# Reading the interface of a Thalassovita chemoreceptor minibinder

The surface covered by this 68-residue minibinder is mostly helical, with nonpolar side chains set among charged ones. It belongs to a chemoreceptor zinc-binding domain-containing protein from Thalassovita. All structures and binding outcomes here are computed, and none comes from an experiment.

Target sequence: MNTQDMRDELNDALGRHAAWKLRLREAAIAGETDLPVDMIKREDCCKFGKWLQGLPAETRNSPEAQAVHELHANFHLIAGGVAAQIASGQTEGALAALNGQVYKNSTDSLARAVTRWRMSLT

Starting binder: SRAERNARQLDELGELLEAHVRPKMPGLPPAVKAEVDRLREELRRLRREGAPPKEYAAVARQIRRRLD

Folding the sequences together gives this model.
């Protein structure tokens, strides 16, 4: 995989993960009880997660890739927690979590790590 | 009240959706842009008429999916 393909995938990941807040808010207001909570909380079920797992071991073991992996997994655990609240009918709690600092920090830290990795590529 | 909470929740969703939509509009093909604008007008109508929050959220989802 060439460097530009990696930069493109990292850029795509930024947009896809930024959109999760909107997606979860829609679901909360709709009262969706059939959300795939187990899939949402797993970092290896989204396009970016599958791409990360497919990288060569040398690339996956880099400090930048490791940081992204950890922060990506953390984001999905937090998003999955919100999805679980939605699925159990805890709409107000889910909306509060989406507006809360824990969720914001998880998205901001992931975005910073992805951006740092993209910039490290020559 | 429930009605006040619902209204606030819909207004917050609408604001988040607009922040998502506005930066993407210039890059859309004209036909897609027209469809998104029609759906945005439908959201305004649903909000104005006090439609059920689920119906509003469904239209918001349609807009987001057109931009995905």
């Amino acid at each position: 995989m060439n460097t530009q393909d990696m930069r493109d995938e990292l850029n795509d990941a930024l947009g896809r993960h930024a959109a999760w807040k909107l997606r979860l808010r829609e679901a909360a207001i709709a009262g969706e009880t059939d959300l795939p909570v187990d899939m949402i909380k797993r970092e290896d079920c989204c396009k970016f997660g599958k791409w990360l797992q497919g990288l060569p071991a040398e690339t996956r073991n880099s400090p930048e890739a490791q940081a992204v992996h950890e922060l990506h997994a953390n984001f999905h655990l937090i998003a999955g927690g919100v999805a679980a609240q939605i699925a159990s009918g805890q709409t107000e709690g889910a909306l509060a979590a989406l507006n809360g600092q824990v969720y914001k920090n998880s998205t901001d830290s992931l975005a910073r790590a992805v951006t740092r990795w993209r910039m490290s590529l020559t | 009240s429930r009605a006040e909470r619902n209204a606030r929740q819909l207004d917050e969703l609408g604001e988040l959706l607009e922040a998502h939509v506005r930066p993407k509009m210039p890059g859309l093909p004209p036909a897609v842009k027209a469809e998104v604008d029609r759906l945005r007008e439908e959201l305004r109508r649903l909000r104005r008429e006090g439609a059920p929050p689920k119906e509003y959220a469904a239209v918001a989802r349609q807009i987001r999916r057109r931009l995905d």

The binder meets the target through its helices 1 and 3. Each step changes the parent sequence, meaning the best binder so far, and is compared with it.

## Step 1

How does Glu12Asp/Lys54Leu/Ala57Glu fare?

Result: It is strongly disfavored by the calculation, with no reliable placement. In the parent sequence, Glu12 pairs with the target's Arg25, Lys54 rests on its Ala30, and Ala57 on its Ile29 and Ala30. Shortening the acid or crowding that nonpolar patch could hurt, but the causes are not separable.

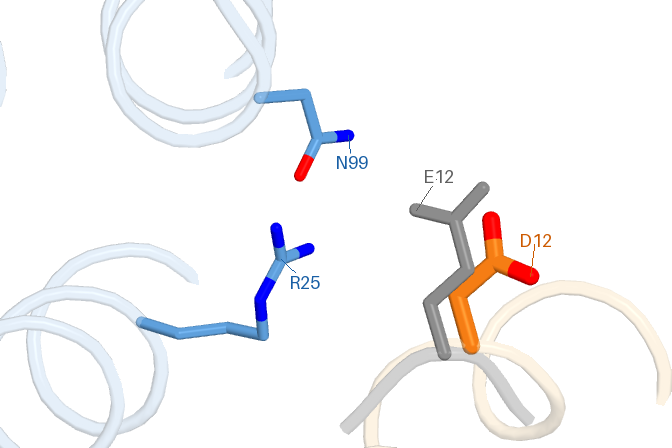
Glu12Asp overlaid on the earlier pose near target Arg25 and Asn99, with the old side chain gray, the new one orange and target residues blue. Dashes in these pictures mark polar contacts in a single prediction; some don't hold up in repeat predictions, and the text doesn't count them.

## Step 2

What follows from Leu13Asn/Lys54Arg?

Result: The pair underperforms badly in silico, and its position is uncertain. Leu13, on helix 1, lies against the target's Arg25 and Ile29, a greasy contact that polar asparagine probably cannot replace.

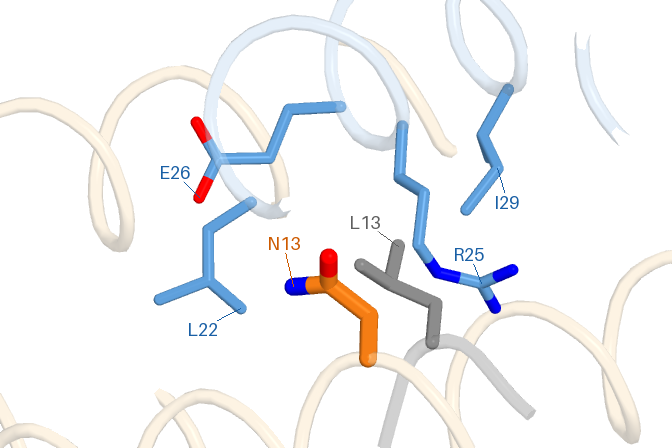
Leu13Asn near target Leu22, Arg25, Glu26 and Ile29.

## Step 3

What does Pro53Asp/Ala57Asn/Arg64Phe do on helix 3?

Result: It is expected to reduce affinity sharply, and no dependable complex emerges. Pro53 grazes the target's Ile29 and Ala57 packs against it, so polar replacements may fit poorly. Phenylalanine also cannot keep Arg64's salt bridge to target Glu26.

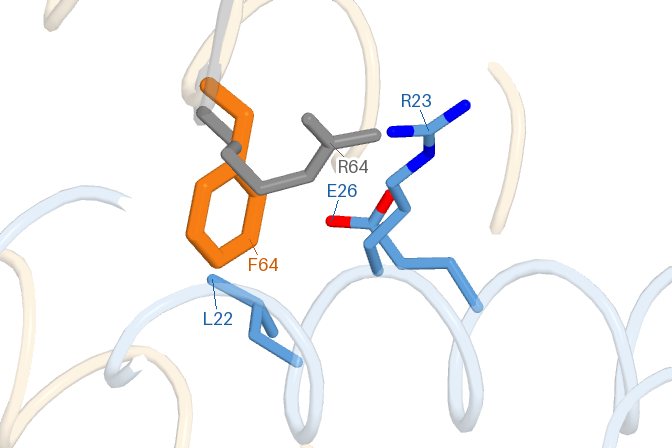
Arg64Phe overlaid on the earlier pose near target Leu22, Arg23 and Glu26.

## Step 4

How does Lys54Arg behave alone?

Result: Predicted affinity is essentially unchanged, and the parent sequence stays. Arginine keeps the contact with target Ala30 and adds a hydrogen bond to its backbone, without evident benefit. This points to Leu13Asn as the likely problem in step 2.

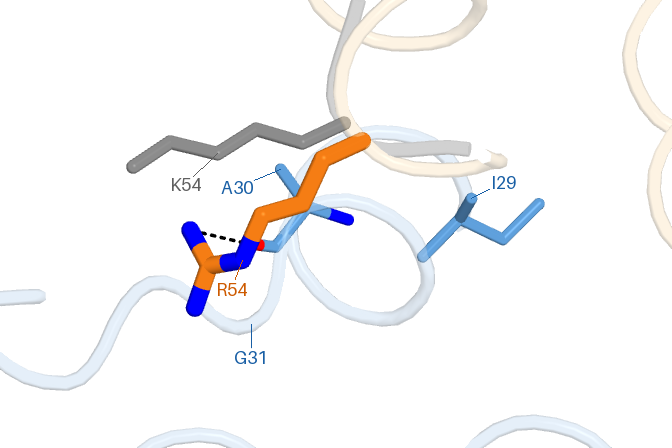
Lys54Arg beside target Ile29, Ala30 and Gly31.

## Step 5

What is the effect of Leu16Phe/Leu17Lys/Lys54Leu?

Result: The calculation heavily disfavors it and cannot settle on a binding mode. Both original helix 1 leucines touch the target's Leu22, and Leu16 also meets its Lys21. Bulk or positive charge may be unwelcome there, though the change at 54 could suffice.

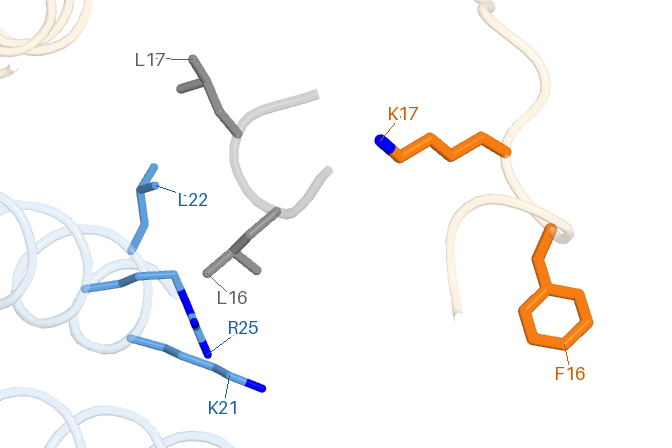
Leu16Phe/Leu17Lys overlaid on the earlier pose near target Lys21, Leu22 and Arg25.

## Step 6

Does Lys24Arg on helix 1 make a difference?

Result: It outperforms in silico and becomes the parent sequence. Lysine has no lasting target contact, whereas arginine just reaches the target's Gly15. Its longer reach may help, although so faint a contact explains little.

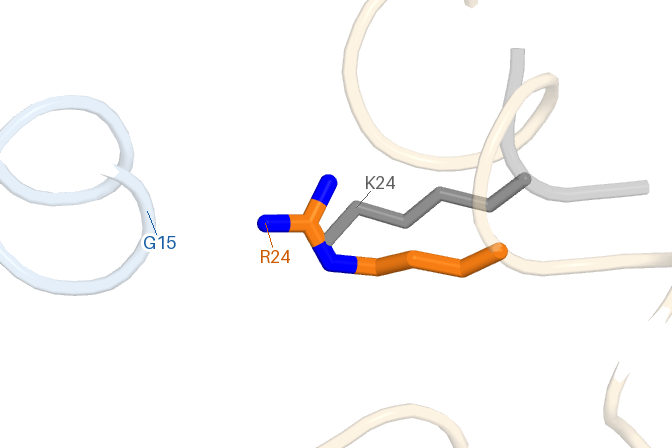
Lys24Arg near target Gly15.

## Step 7

What happens with the charge reversal Arg64Glu?

Result: A large reduction in affinity is expected. Arg64 pairs with the target's Glu26 while sitting near its like-charged Arg23. Glutamate swaps these relationships, pairing with Arg23 and facing Glu26, and of the old packing keeps only target Leu22. Binder Gln9 also loses a hydrogen bond to target Glu92. The Glu26 pairing and broad packing seem worth more than the new bridge.

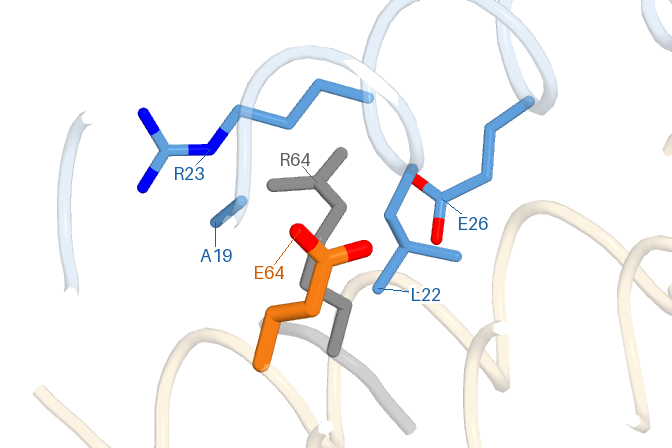
Arg64Glu among target Ala19, Leu22, Arg23 and Glu26.

## Step 8

How does Ala3Glu/Leu16Asp on helix 1 compare?

Result: The calculation favors it, and both changes carry forward. Asp16 retains leucine's contacts with target Lys21 and Leu22 and adds salt bridges to Lys21 and Arg25. Binder Gln9, Glu12 and His20 gain packing on target Ile29, Arg25 and Ala19, respectively. Position 3 stays off the interface, so an acid between two bases is the likelier, though unisolated, cause.

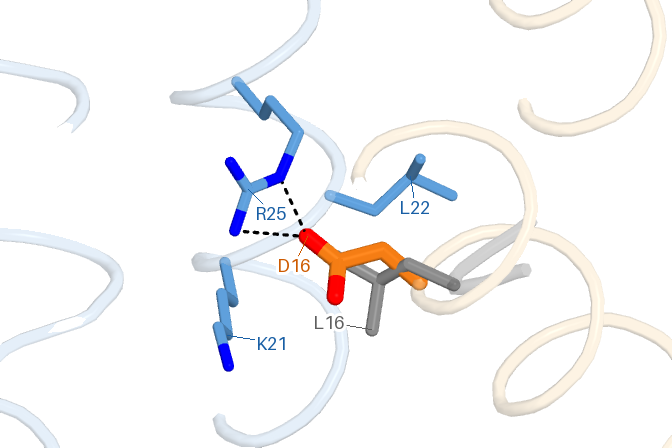
Leu16Asp beside target Lys21, Leu22 and Arg25.

## Step 9

What comes of Arg8Glu/Lys54Ile/Arg61Val?

Result: It greatly underperforms in silico. Position 8 loses its light touch on target Glu92, and Arg61's bridges to target Glu26 and Glu32 vanish. The binder adopts another pose, with Ile54 and Val61 both against target Ile78. Trading charges for nonpolar groups may encourage this relocation.

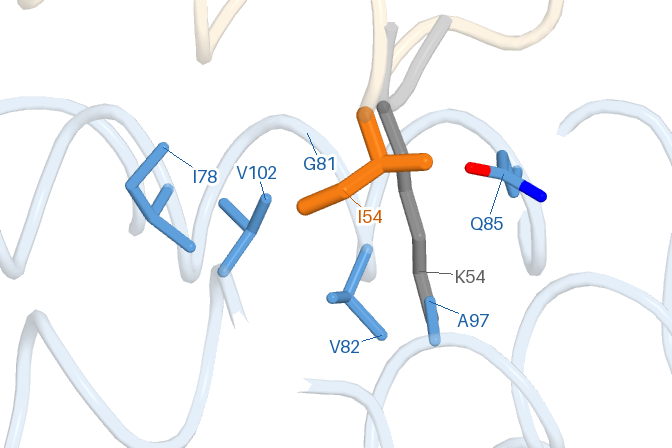
Lys54Ile near target Ile78, Gln85, Ala97 and Val102, with the old binder overlaid on the new pose.

## Step 10

Where does Arg8Leu/Lys54Leu/Ala60Phe leave the binder?

Result: Expected affinity falls steeply, and no trustworthy pose is found. Arg8 and Ala60 only brush the target's Glu92 and Glu26, respectively. All three replacements are hydrophobic, and a ring at 60 might crowd Glu26.

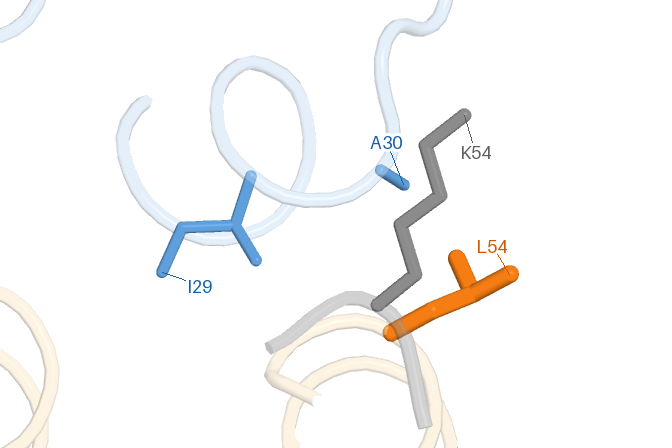
Lys54Leu near target Ile29 and Ala30.

## Step 11

What about Leu10Ile/Glu15Arg/Val32Ala, on helices 1 and 2?

Result: This set is expected to enhance affinity and joins the parent sequence. None of these binder positions holds a steady target contact before or after, so contacts do not explain the gain.

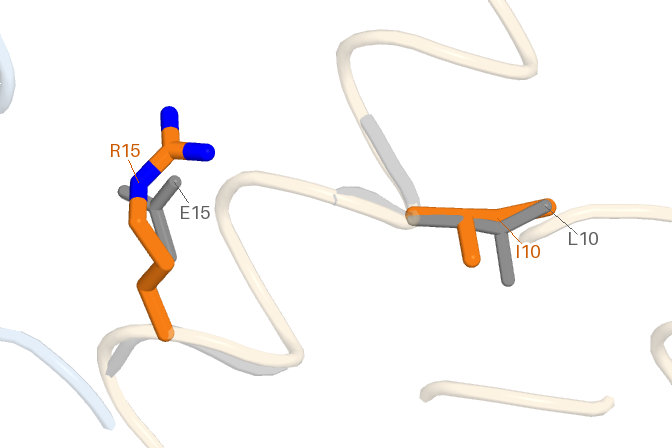
Leu10Ile/Glu15Arg, with no target residue close enough to draw.

## Step 12

How is Gln9Arg/Arg61Gln received?

Result: It is markedly disfavored by the calculation. Arg9 keeps target Ile29 but loses glutamine's packing on Leu95 and hydrogen bond to Glu92. Neutral Gln61 merely skims the target's Glu26, Ala27 and Glu32, giving up salt bridges to both acids.

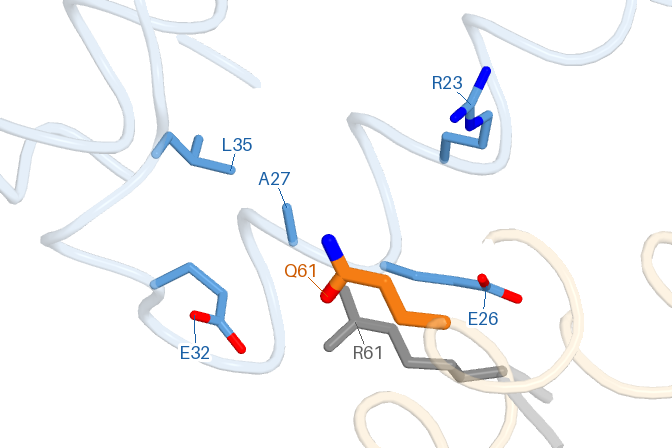
Arg61Gln near target Glu26, Ala27 and Glu32.

## Step 13

What does Asn6Glu/Gln9Tyr/Asp16Leu bring?

Result: The variant underperforms by a wide margin in silico. Position 6 remains out of contact, and Tyr9 preserves glutamine's partners. Leu16 keeps only target Lys21, losing Leu22 and the Arg25 bridge. Despite some new packing elsewhere, binder Arg61 releases target Glu26, and binder Arg24 loses a hydrogen bond to target Gly15's backbone. Removing the acid is a plausible cause, consistent with step 8.

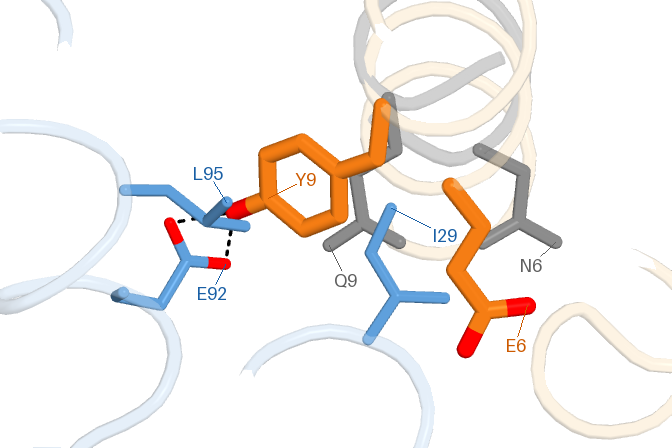
Gln9Tyr/Asn6Glu near target Ile29, Glu92 and Leu95.

## Step 14

What is the outcome of Asp16Trp/Arg64Pro?

Result: It is expected to reduce affinity severely, with no credible docking. The changes remove salt bridges to target Arg25 and Glu26. Tryptophan may also be too bulky, and proline may disrupt helix 3.

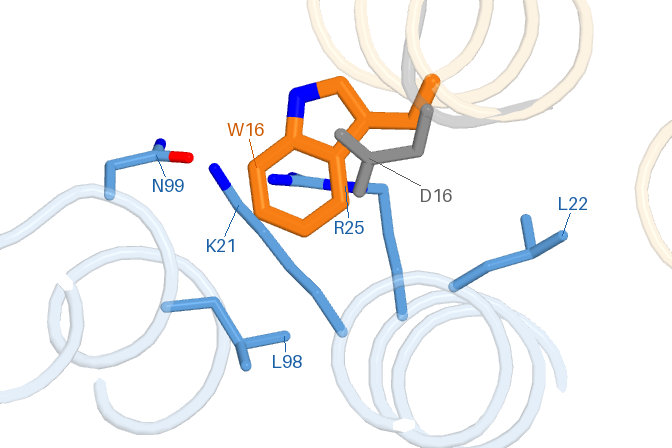
Asp16Trp overlaid on the earlier pose near target Lys21, Leu22 and Arg25.

## Step 15

How does Lys54Leu behave alone?

Result: The calculation strongly disfavors it. The pose shifts: position 54 leaves target Ala30 for a patch including Trp20, Met39, Ile40 and Cys45, and binder Gln9 loses target Ile29. An exposed leucine may seek a competing hydrophobic site, which could also have contributed in steps 1, 5 and 10.

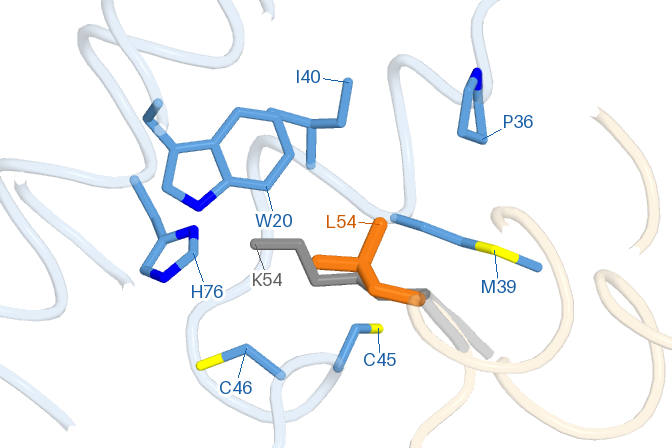
Lys54Leu near target Trp20, Met39, Ile40 and Cys45, with the old binder overlaid on the new pose.

## Step 16

What does Gln9Arg/Asp16Glu/Pro53Ala yield?

Result: It performs about equally in silico and is not adopted. Arg9 here keeps target Ile29 and Leu95 and pairs with Glu92. Glu16 bridges target Lys21 and Arg25 but leaves Leu22, while Ala53 grazes Ile29 as proline does. Since Arg9 is tolerated here, Arg61Gln looks the likelier liability in step 12.

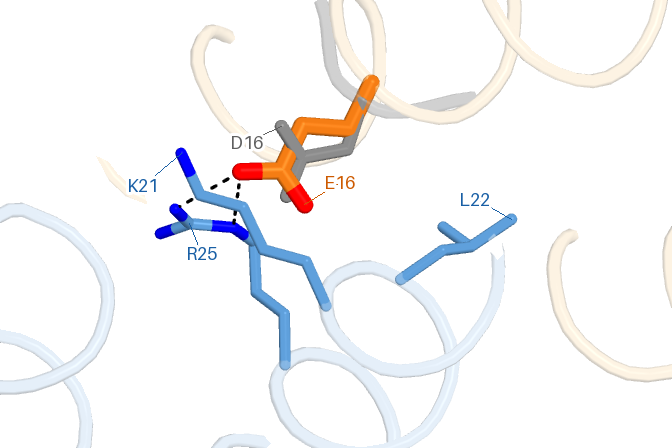
Asp16Glu beside target Lys21, Leu22 and Arg25.

## What this target wants

The best design comes from step 11 and carries Ala3Glu/Leu10Ile/Glu15Arg/Leu16Asp/Lys24Arg/Val32Ala. It far outperforms the starting binder in silico, with a confidently predicted interface.

Final binder: SREERNARQIDELGRDLEAHVRPRMPGLPPAAKAEVDRLREELRRLRREGAPPKEYAAVARQIRRRLD

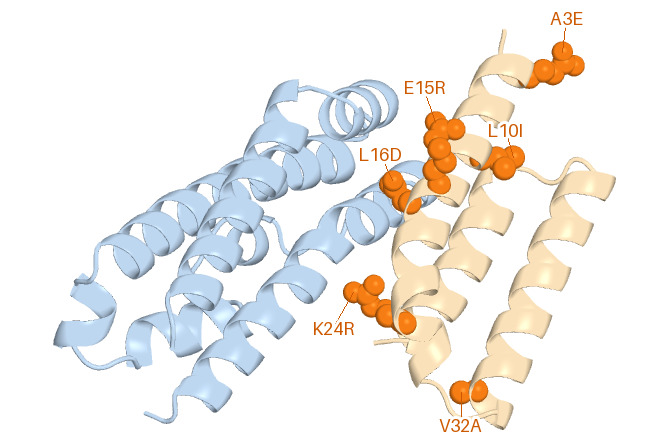
The final complex, with the target pale blue, the binder pale orange and side chains differing from the start as orange spheres.

On helix 1, the predictions favor acids at 12 and 16 facing the target's Arg25 and Lys21, and leucines at 13 and 17 against its Ile29 and Leu22, with His20 also covering Leu22. Binder Arg5 and Gln9 engage target Glu92, and arginine is preferred to lysine at 24, near target Gly15.

On helix 3, they favor arginines at 61 and 64 for the target's Glu26, with Arg61 also reaching its Glu32. Small Ala57 fits against target Ile29, and either lysine or arginine serves at 54.

The clearest things to avoid are leucine at 54 and glutamate at 64. Combined changes also argue, less firmly, against a polar residue at 13, a hydrophobic one at 16 and loss of the positive charge at 61.